Interviewer: The target is the putative N-acetyltransferase YvbK from Gammaproteobacteria, possibly just one domain of it, and the binder is a 64-residue minibinder.

Target sequence: MTKDALVVEKVSVSSLPRHLLLQADPEEAFIEVYPDDGIGLSARLDGEIVGACVLGGSRHHGELELLNIAVMPALQKRGVGTCLLETAINTAREHSYQHLVLGTGTFGYQLSFYQRHGFRVIEVQRDYFTQHYARPLFENGIQHRDRLWLAFDLSTMLGK

Starting design: LFALPEKWAAIPEIRRLWQELAREFPGLSPRERRNYEKILRRVHREGDADQVARVMRAVLARIQ

This is the structural model for those sequences.
Amino acid sequence: MTKDALVVEKVSVSSLPRHLLLQADPEEAFIEVYPDDGIGLSARLDGEIVGACVLGGSRHHGELELLNIAVMPALQKRGVGTCLLETAINTAREHSYQHLVLGTGTFGYQLSFYQRHGFRVIEVQRDYFTQHYARPLFENGIQHRDRLWLAFDLSTMLGK
Amino acid sequence: LFALPEKWAAIPEIRRLWQELAREFPGLSPRERRNYEKILRRVHREGDADQVARVMRAVLARIQ
């Protein structure tokens, strides 16, 4: 797979493949409620979509939320997720947001992934996954219960 | 928040979820209210009871 074929572009949220978004968030109802005026990002390799990201749903002035980030399983750990996340950060900066925010579980690969890219935990939302998901979510035999709210500070963290 | 259609108000879970949504909606920005109201109107018009309840819970999860 050549490096020079990966392209990340802004697209409409509705154009992103739902099966890809479901890989990152298995609750279909959450995908149904992504905002119409959100920003989609597609990652394409040789014309084929291999990753996606959804931005929108800001609750507070100055905040943009990363609602979903997904990479085709066969292409994970090959830099597609990093490219999507960096593009999401740059997009938030281009639109003059002060923070890019997201929720993730209290353990697992995704938490480490965000922290390596400069996200910091700013809140714990107890029982989020048990209250808002139709089915229990397990990773490595452990049930996800609490959600961490993470933020990337766009006013100070420009160089990674 | 729009008025809950009577067919949905007759279902206790959907009525409870609507009451929670109505309590939360005044705290949303105008943009958030427009986005979520559009989604809720669509699912109440087009969905079955299970889908309506699931989407209402998802909206609550986004705004609570």

How does this design sit?

Designer: Every structure and outcome here is computed rather than measured. The binder docks through its third and fourth helices. From helix 3, N35 rests on target P35 and I39 on target V33, while R31, E32 and K38 form salt bridges with target D37, R59 and D36, respectively. From helix 4, A58, V59, A61 and R62 cover a patch made of target A29, F30, V33, L67, Y128 and H132. Binder R54 pairs with target E27, and the backbone of binder I63 hydrogen-bonds to target R59.

Interviewer: Each round mutates the binder and is compared with the baseline, the best design so far. What does K38->R do to the lysine's salt bridge with target D36?

Designer: The modelled interaction is about as strong as before. Arginine makes the same bridge, so either positive side chain seems to serve. The baseline keeps lysine.

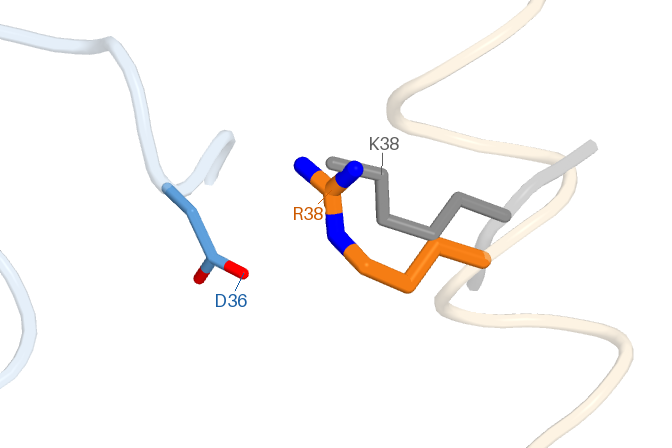
Close-up of K38->R with target D36, showing the old side chain in gray, the new one in orange and target residues in blue. Each close-up shows one of several predicted models, with close polar atoms joined by dashes; the description keeps to bonds found in a majority of the models.

Interviewer: What about N35->H, where asparagine lies against target P35?

Designer: The modelled interaction gets stronger, and this becomes the baseline. Histidine packs on target P35 and D36 and hydrogen-bonds to the backbone of target Y34 and D36. Its ring probably helps by offering both a flat face and polar nitrogens to this loop. Nearby, binder R31 switches from target D37 to D36, and K38 loses its bridge.

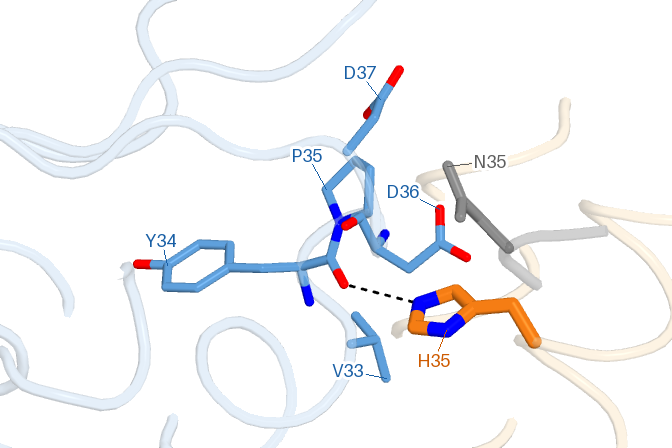
N35->H beside target V33, Y34, P35, D36 and D37.

Interviewer: In this baseline, R62 only brushes target F30, V33, P35, R59, E65 and L67. How does R62->A fare?

Designer: It weakens the modelled interaction, so arginine stays. Alanine makes no lasting contact with the target. Light touches from a long side chain may add up, and a positive charge plausibly suits the neighbourhood of target E65.

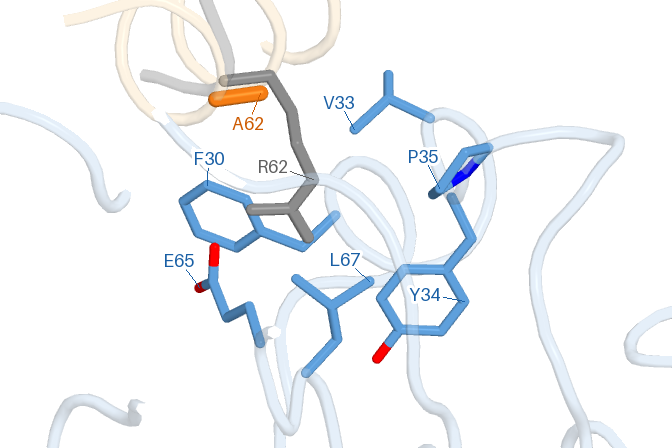
R62->A among target F30, V33, Y34, P35, E65 and L67.

Interviewer: Y36 grazes target V33 and P35. What happens with Y36->K?

Designer: The modelled interaction becomes far weaker, and the mutation is dropped. The binder can no longer be placed with confidence, so there are no new contacts to interpret. Perhaps a charge is poorly tolerated beside these nonpolar residues, or the ring supports the binder's own fold.

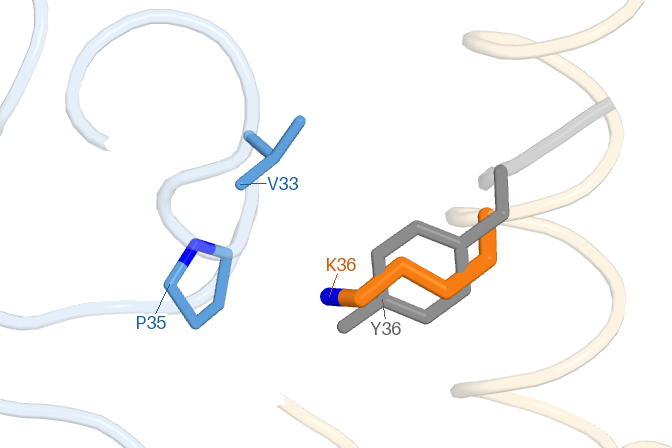
Y36->K near target V33 and P35.

Interviewer: And V55->N? The valine sits lightly against target A29, E32 and V33.

Designer: That gives a weaker modelled interaction, and valine remains. Asparagine skims the same residues, but binder V59 loses its packing on target V33. A short polar amide probably offers too little hydrocarbon surface here.

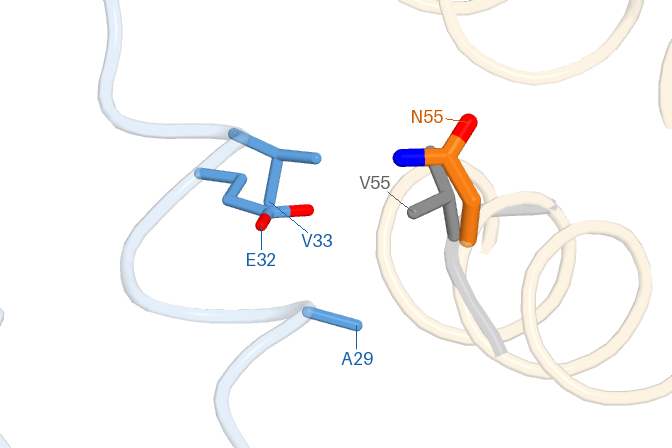
V55->N with target A29, E32 and V33.

Interviewer: R31 has its salt bridge with target D36. What comes of R31->F?

Designer: The modelled interaction weakens, leaving the baseline as it is. Phenylalanine lies against target D37, and binder V59 again slips from target V33. An uncharged ring is likely a poor substitute for arginine beside aspartates.

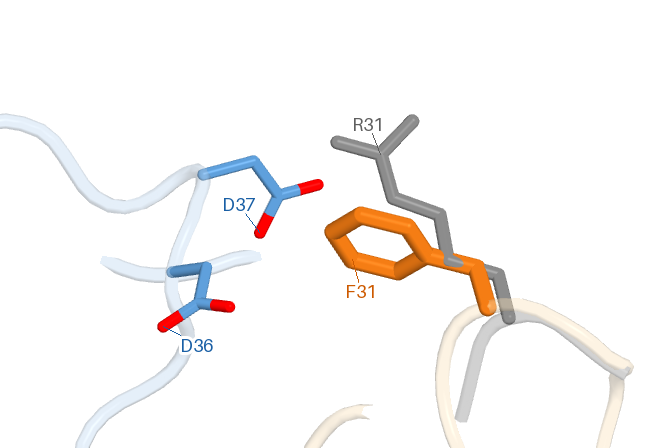
R31->F beside target D36 and D37.

Interviewer: A53 in helix 4 has no persistent contact with the target. What does A53->S do?

Designer: The modelled interaction comes out stronger, so serine joins H35 in the baseline. It has no steady target contact either, though binder A61 regains packing on target Y128. The helix may settle differently, but the contacts don't really explain the gain.

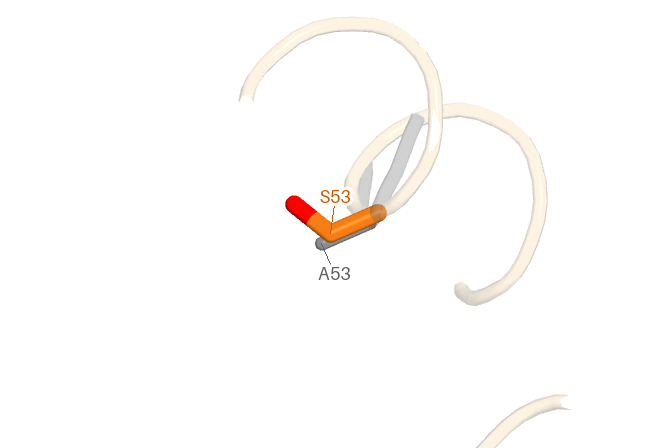
A53->S, with no target residue close enough to draw.

Interviewer: What about Y36->L, replacing the tyrosine that skirts target V33 and P35?

Designer: With leucine the modelled interaction is weaker, so tyrosine is kept. Leucine just reaches target V33, while binder H35 loses its hydrogen bond to target D36 and binder V59 its packing on V33. Taken with the lysine result, this suggests that the ring's size or shape matters, and being nonpolar is not enough.

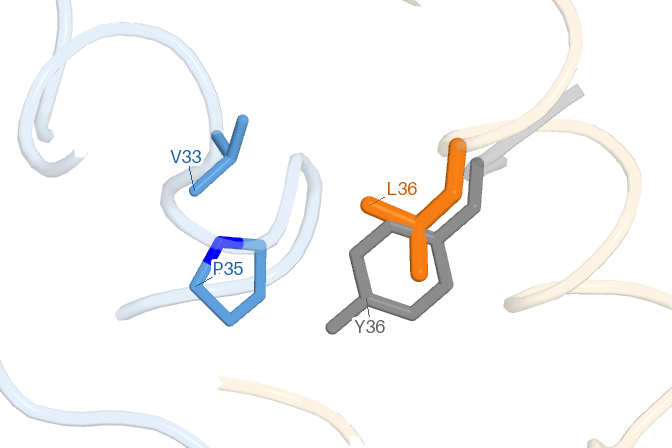
Y36->L near target V33 and P35.

Interviewer: H35 packs on target P35 and D36 and bonds to the backbone of Y34 and D36. How does H35->Y compare?

Designer: The modelled interaction loses strength, and histidine stays. Tyrosine preserves the packing and the bond to target Y34, but not the bond to D36, and binder A61 comes off target Y128. Histidine may simply fit this loop best, with more surface than asparagine and less bulk than tyrosine.

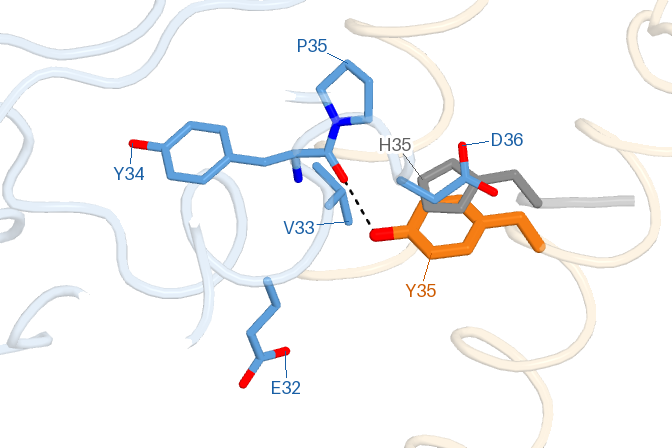
H35->Y with target E32, V33, Y34, P35 and D36.

Interviewer: In the current baseline, R62 forms a salt bridge with target E65. What happens with R62->I?

Designer: The result is a weaker modelled interaction, so R62 is retained. Isoleucine packs on target V33 but cannot pair with E65. As with alanine, the likely cost is the loss of arginine's reach and charge.

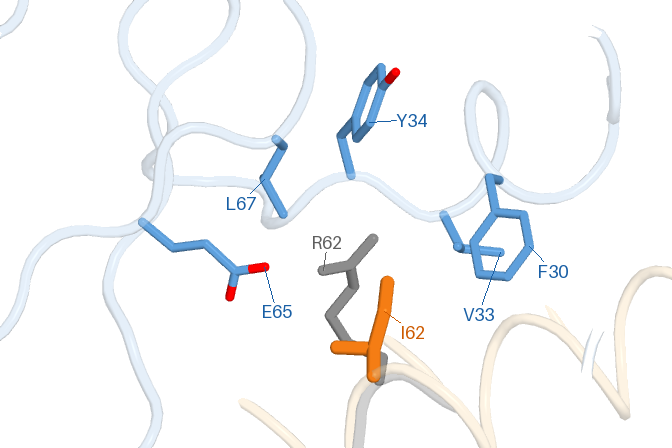
R62->I among target F30, V33, Y34, E65 and L67.

Interviewer: L28, in a binder loop, has only slight contact with target R59. What does L28->W bring?

Designer: There is little change in the modelled interaction, and the baseline keeps leucine. Tryptophan finds no stable contact. The backbone of binder G27 gains a hydrogen bond to target R59, but binder V59 loses its packing on target V33, so the shifts may cancel.

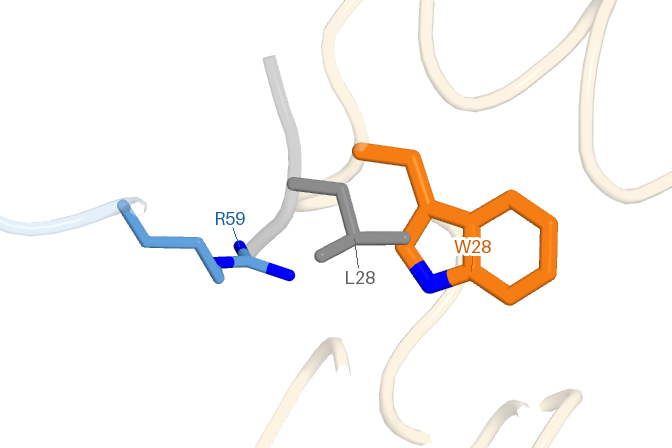
L28->W near target R59.

Interviewer: Binder V59 packs on target V33. How about V59->M?

Designer: The modelled interaction holds about level, so valine stays. Methionine also covers target V33. Binder V55 gains packing on target A29, while A58 and A61 lose theirs on target V33 and Y128. The longer side chain seems to redistribute contact without improving it.

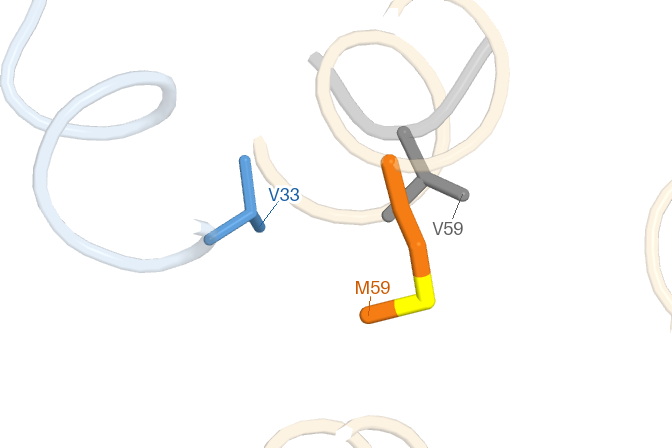
V59->M against target V33.

Interviewer: R33 in binder helix 3 makes no regular contact with the target. What follows from R33->Q?

Designer: The modelled interaction is essentially unchanged, as is the baseline. Glutamine doesn't engage the target either, so this charge appears to matter little.

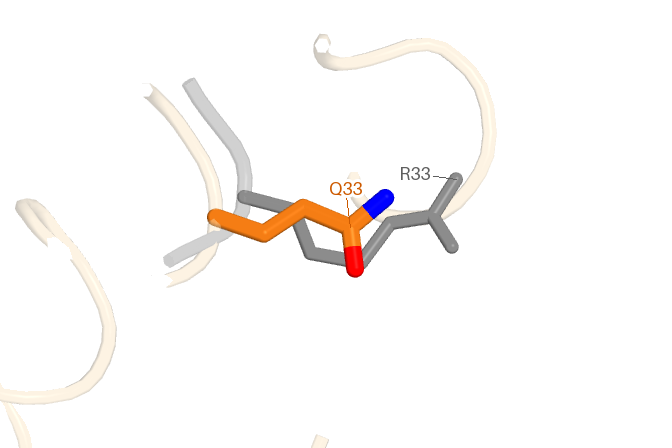
R33->Q, with no target residue within drawing range.

Interviewer: Binder E32 is now only loosely in touch with target R59. What does E32->D do?

Designer: It leaves the modelled interaction much the same, and glutamate is kept. The shorter aspartate has no steady contact. Binder R31 moves from target D36 to D37, and binder H35 trades its contacts with D36 for a bond to the backbone of target V33. This region seems to allow alternative pairings.

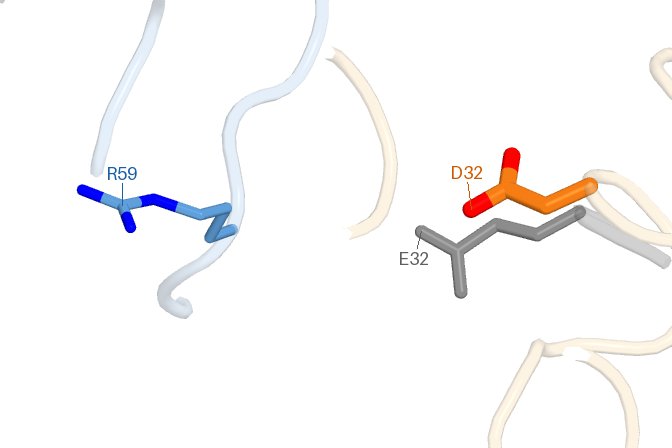
E32->D near target R59.

Interviewer: A58 nestles against target A29, F30 and V33. What about A58->T?

Designer: The modelled interaction is much weaker, and alanine stays. No reliable docking arrangement emerges. The likely reason is crowding: a methyl group fits where the helices meet, whereas threonine adds a branch and a hydroxyl to a tight, nonpolar spot.

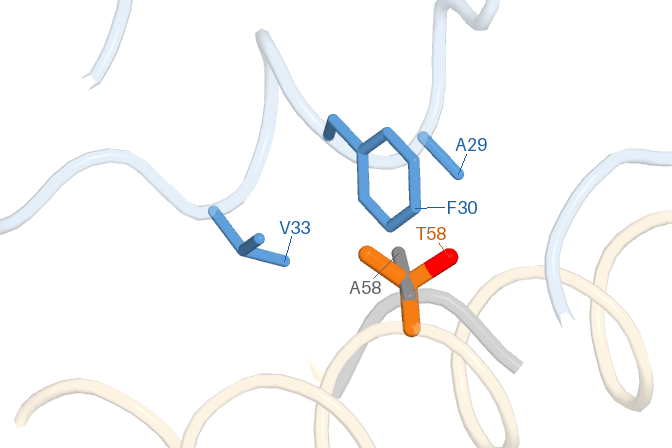
A58->T facing target A29, F30 and V33.

Interviewer: How does R31->I fare, replacing the arginine paired with target D36?

Designer: It makes the modelled interaction weaker and is set aside. Isoleucine has no lasting target contact, binder H35 loses its bond to target D36, and binder V59 leaves target V33. Both nonpolar replacements point to a preference for positive charge here.

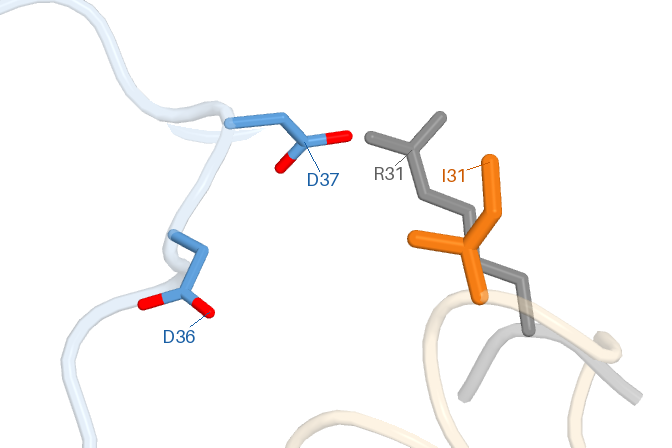
R31->I beside target D36 and D37.

Interviewer: What happens with V55->K, where valine makes glancing contact with target A29, E32 and V33?

Designer: The strength of the modelled interaction hardly moves, so valine remains. Lysine packs on those residues and forms a salt bridge with target E32. Its hydrocarbon stem may stand in for valine as asparagine cannot, while the cost of pulling charges away from water could offset the bridge.

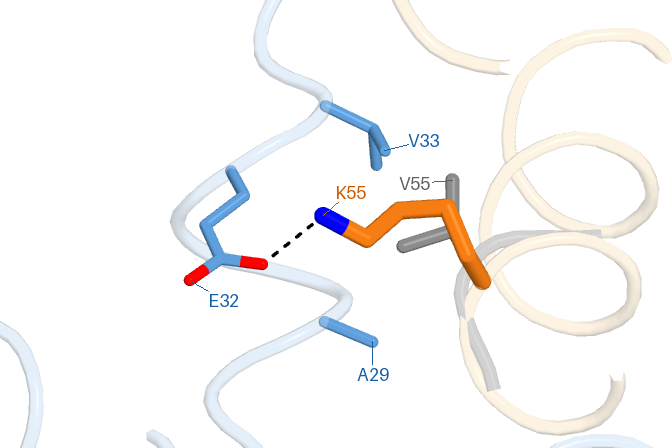
V55->K with target A29, E32 and V33.

Interviewer: A61 packs on target F30, Y128 and H132. What does A61->G do?

Designer: The modelled interaction grows stronger, and glycine enters the baseline. Its backbone hydrogen-bonds to target Y128 and H132, and binder R57 now packs on H132, although binder H35 loses its bond to target D36. Removing the methyl group probably lets the end of the helix come close enough for these backbone bonds.

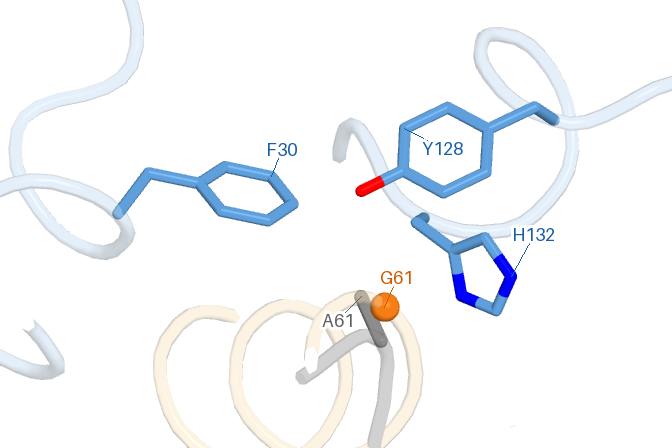
A61->G among target F30, Y128 and H132.

Interviewer: And V59->I, at the binder valine resting on target V33?

Designer: The modelled interaction stays about the same, and valine is kept. Isoleucine makes the same contact. Along with methionine, it suggests that several nonpolar shapes serve here and extra size adds little.

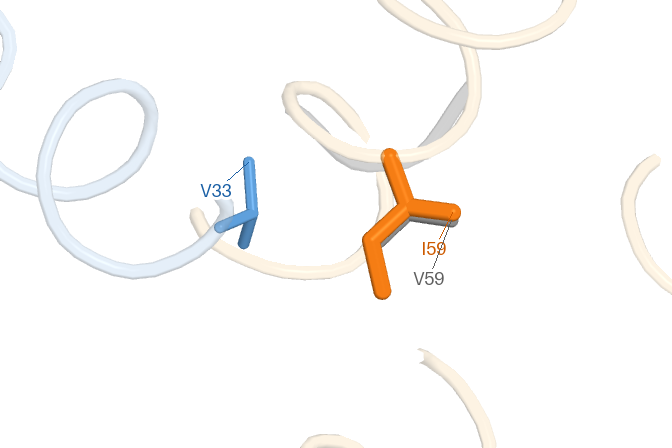
V59->I against target V33.

Interviewer: Which design is best overall?

Designer: The one carrying N35->H, A53->S and A61->G. Its modelled interaction is far stronger than the starting design's, and its interface is predicted with confidence.

Final design: LFALPEKWAAIPEIRRLWQELAREFPGLSPRERRHYEKILRRVHREGDADQVSRVMRAVLGRIQ

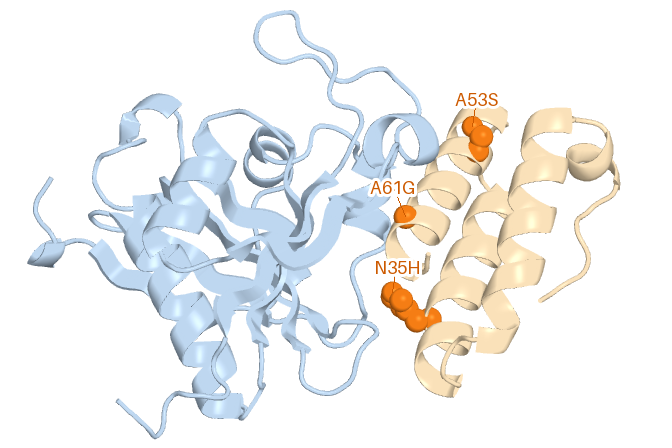
The whole final complex, with the target in pale blue, the binder in pale orange and side chains that differ from the start as orange spheres.

Interviewer: So what does this target want from a binder?

Designer: The predictions favor a close nonpolar fit over target A29, F30 and V33, with a small alanine at binder position 58 and I39 and V59 against V33. Position 59 also accepts methionine or isoleucine, and position 55 takes valine or lysine. At 61 they favor glycine, whose backbone reaches target Y128 and H132, with binder R57 and Q64 also engaging H132.

Around that core, they favor histidine at binder position 35 against the target's Y34 to D36 loop, and tyrosine beside it at 36. Arginines at 31 and 62 suit the acidic target residues D36 and E65. Serine is preferred to alanine at 53, for reasons that remain unclear.

The changes to avoid, going by the predictions, are above all threonine at 58 and lysine at 36. Nonpolar replacements for those arginines, asparagine at 55, leucine at 36 and tyrosine at 35 also weaken the modelled interaction.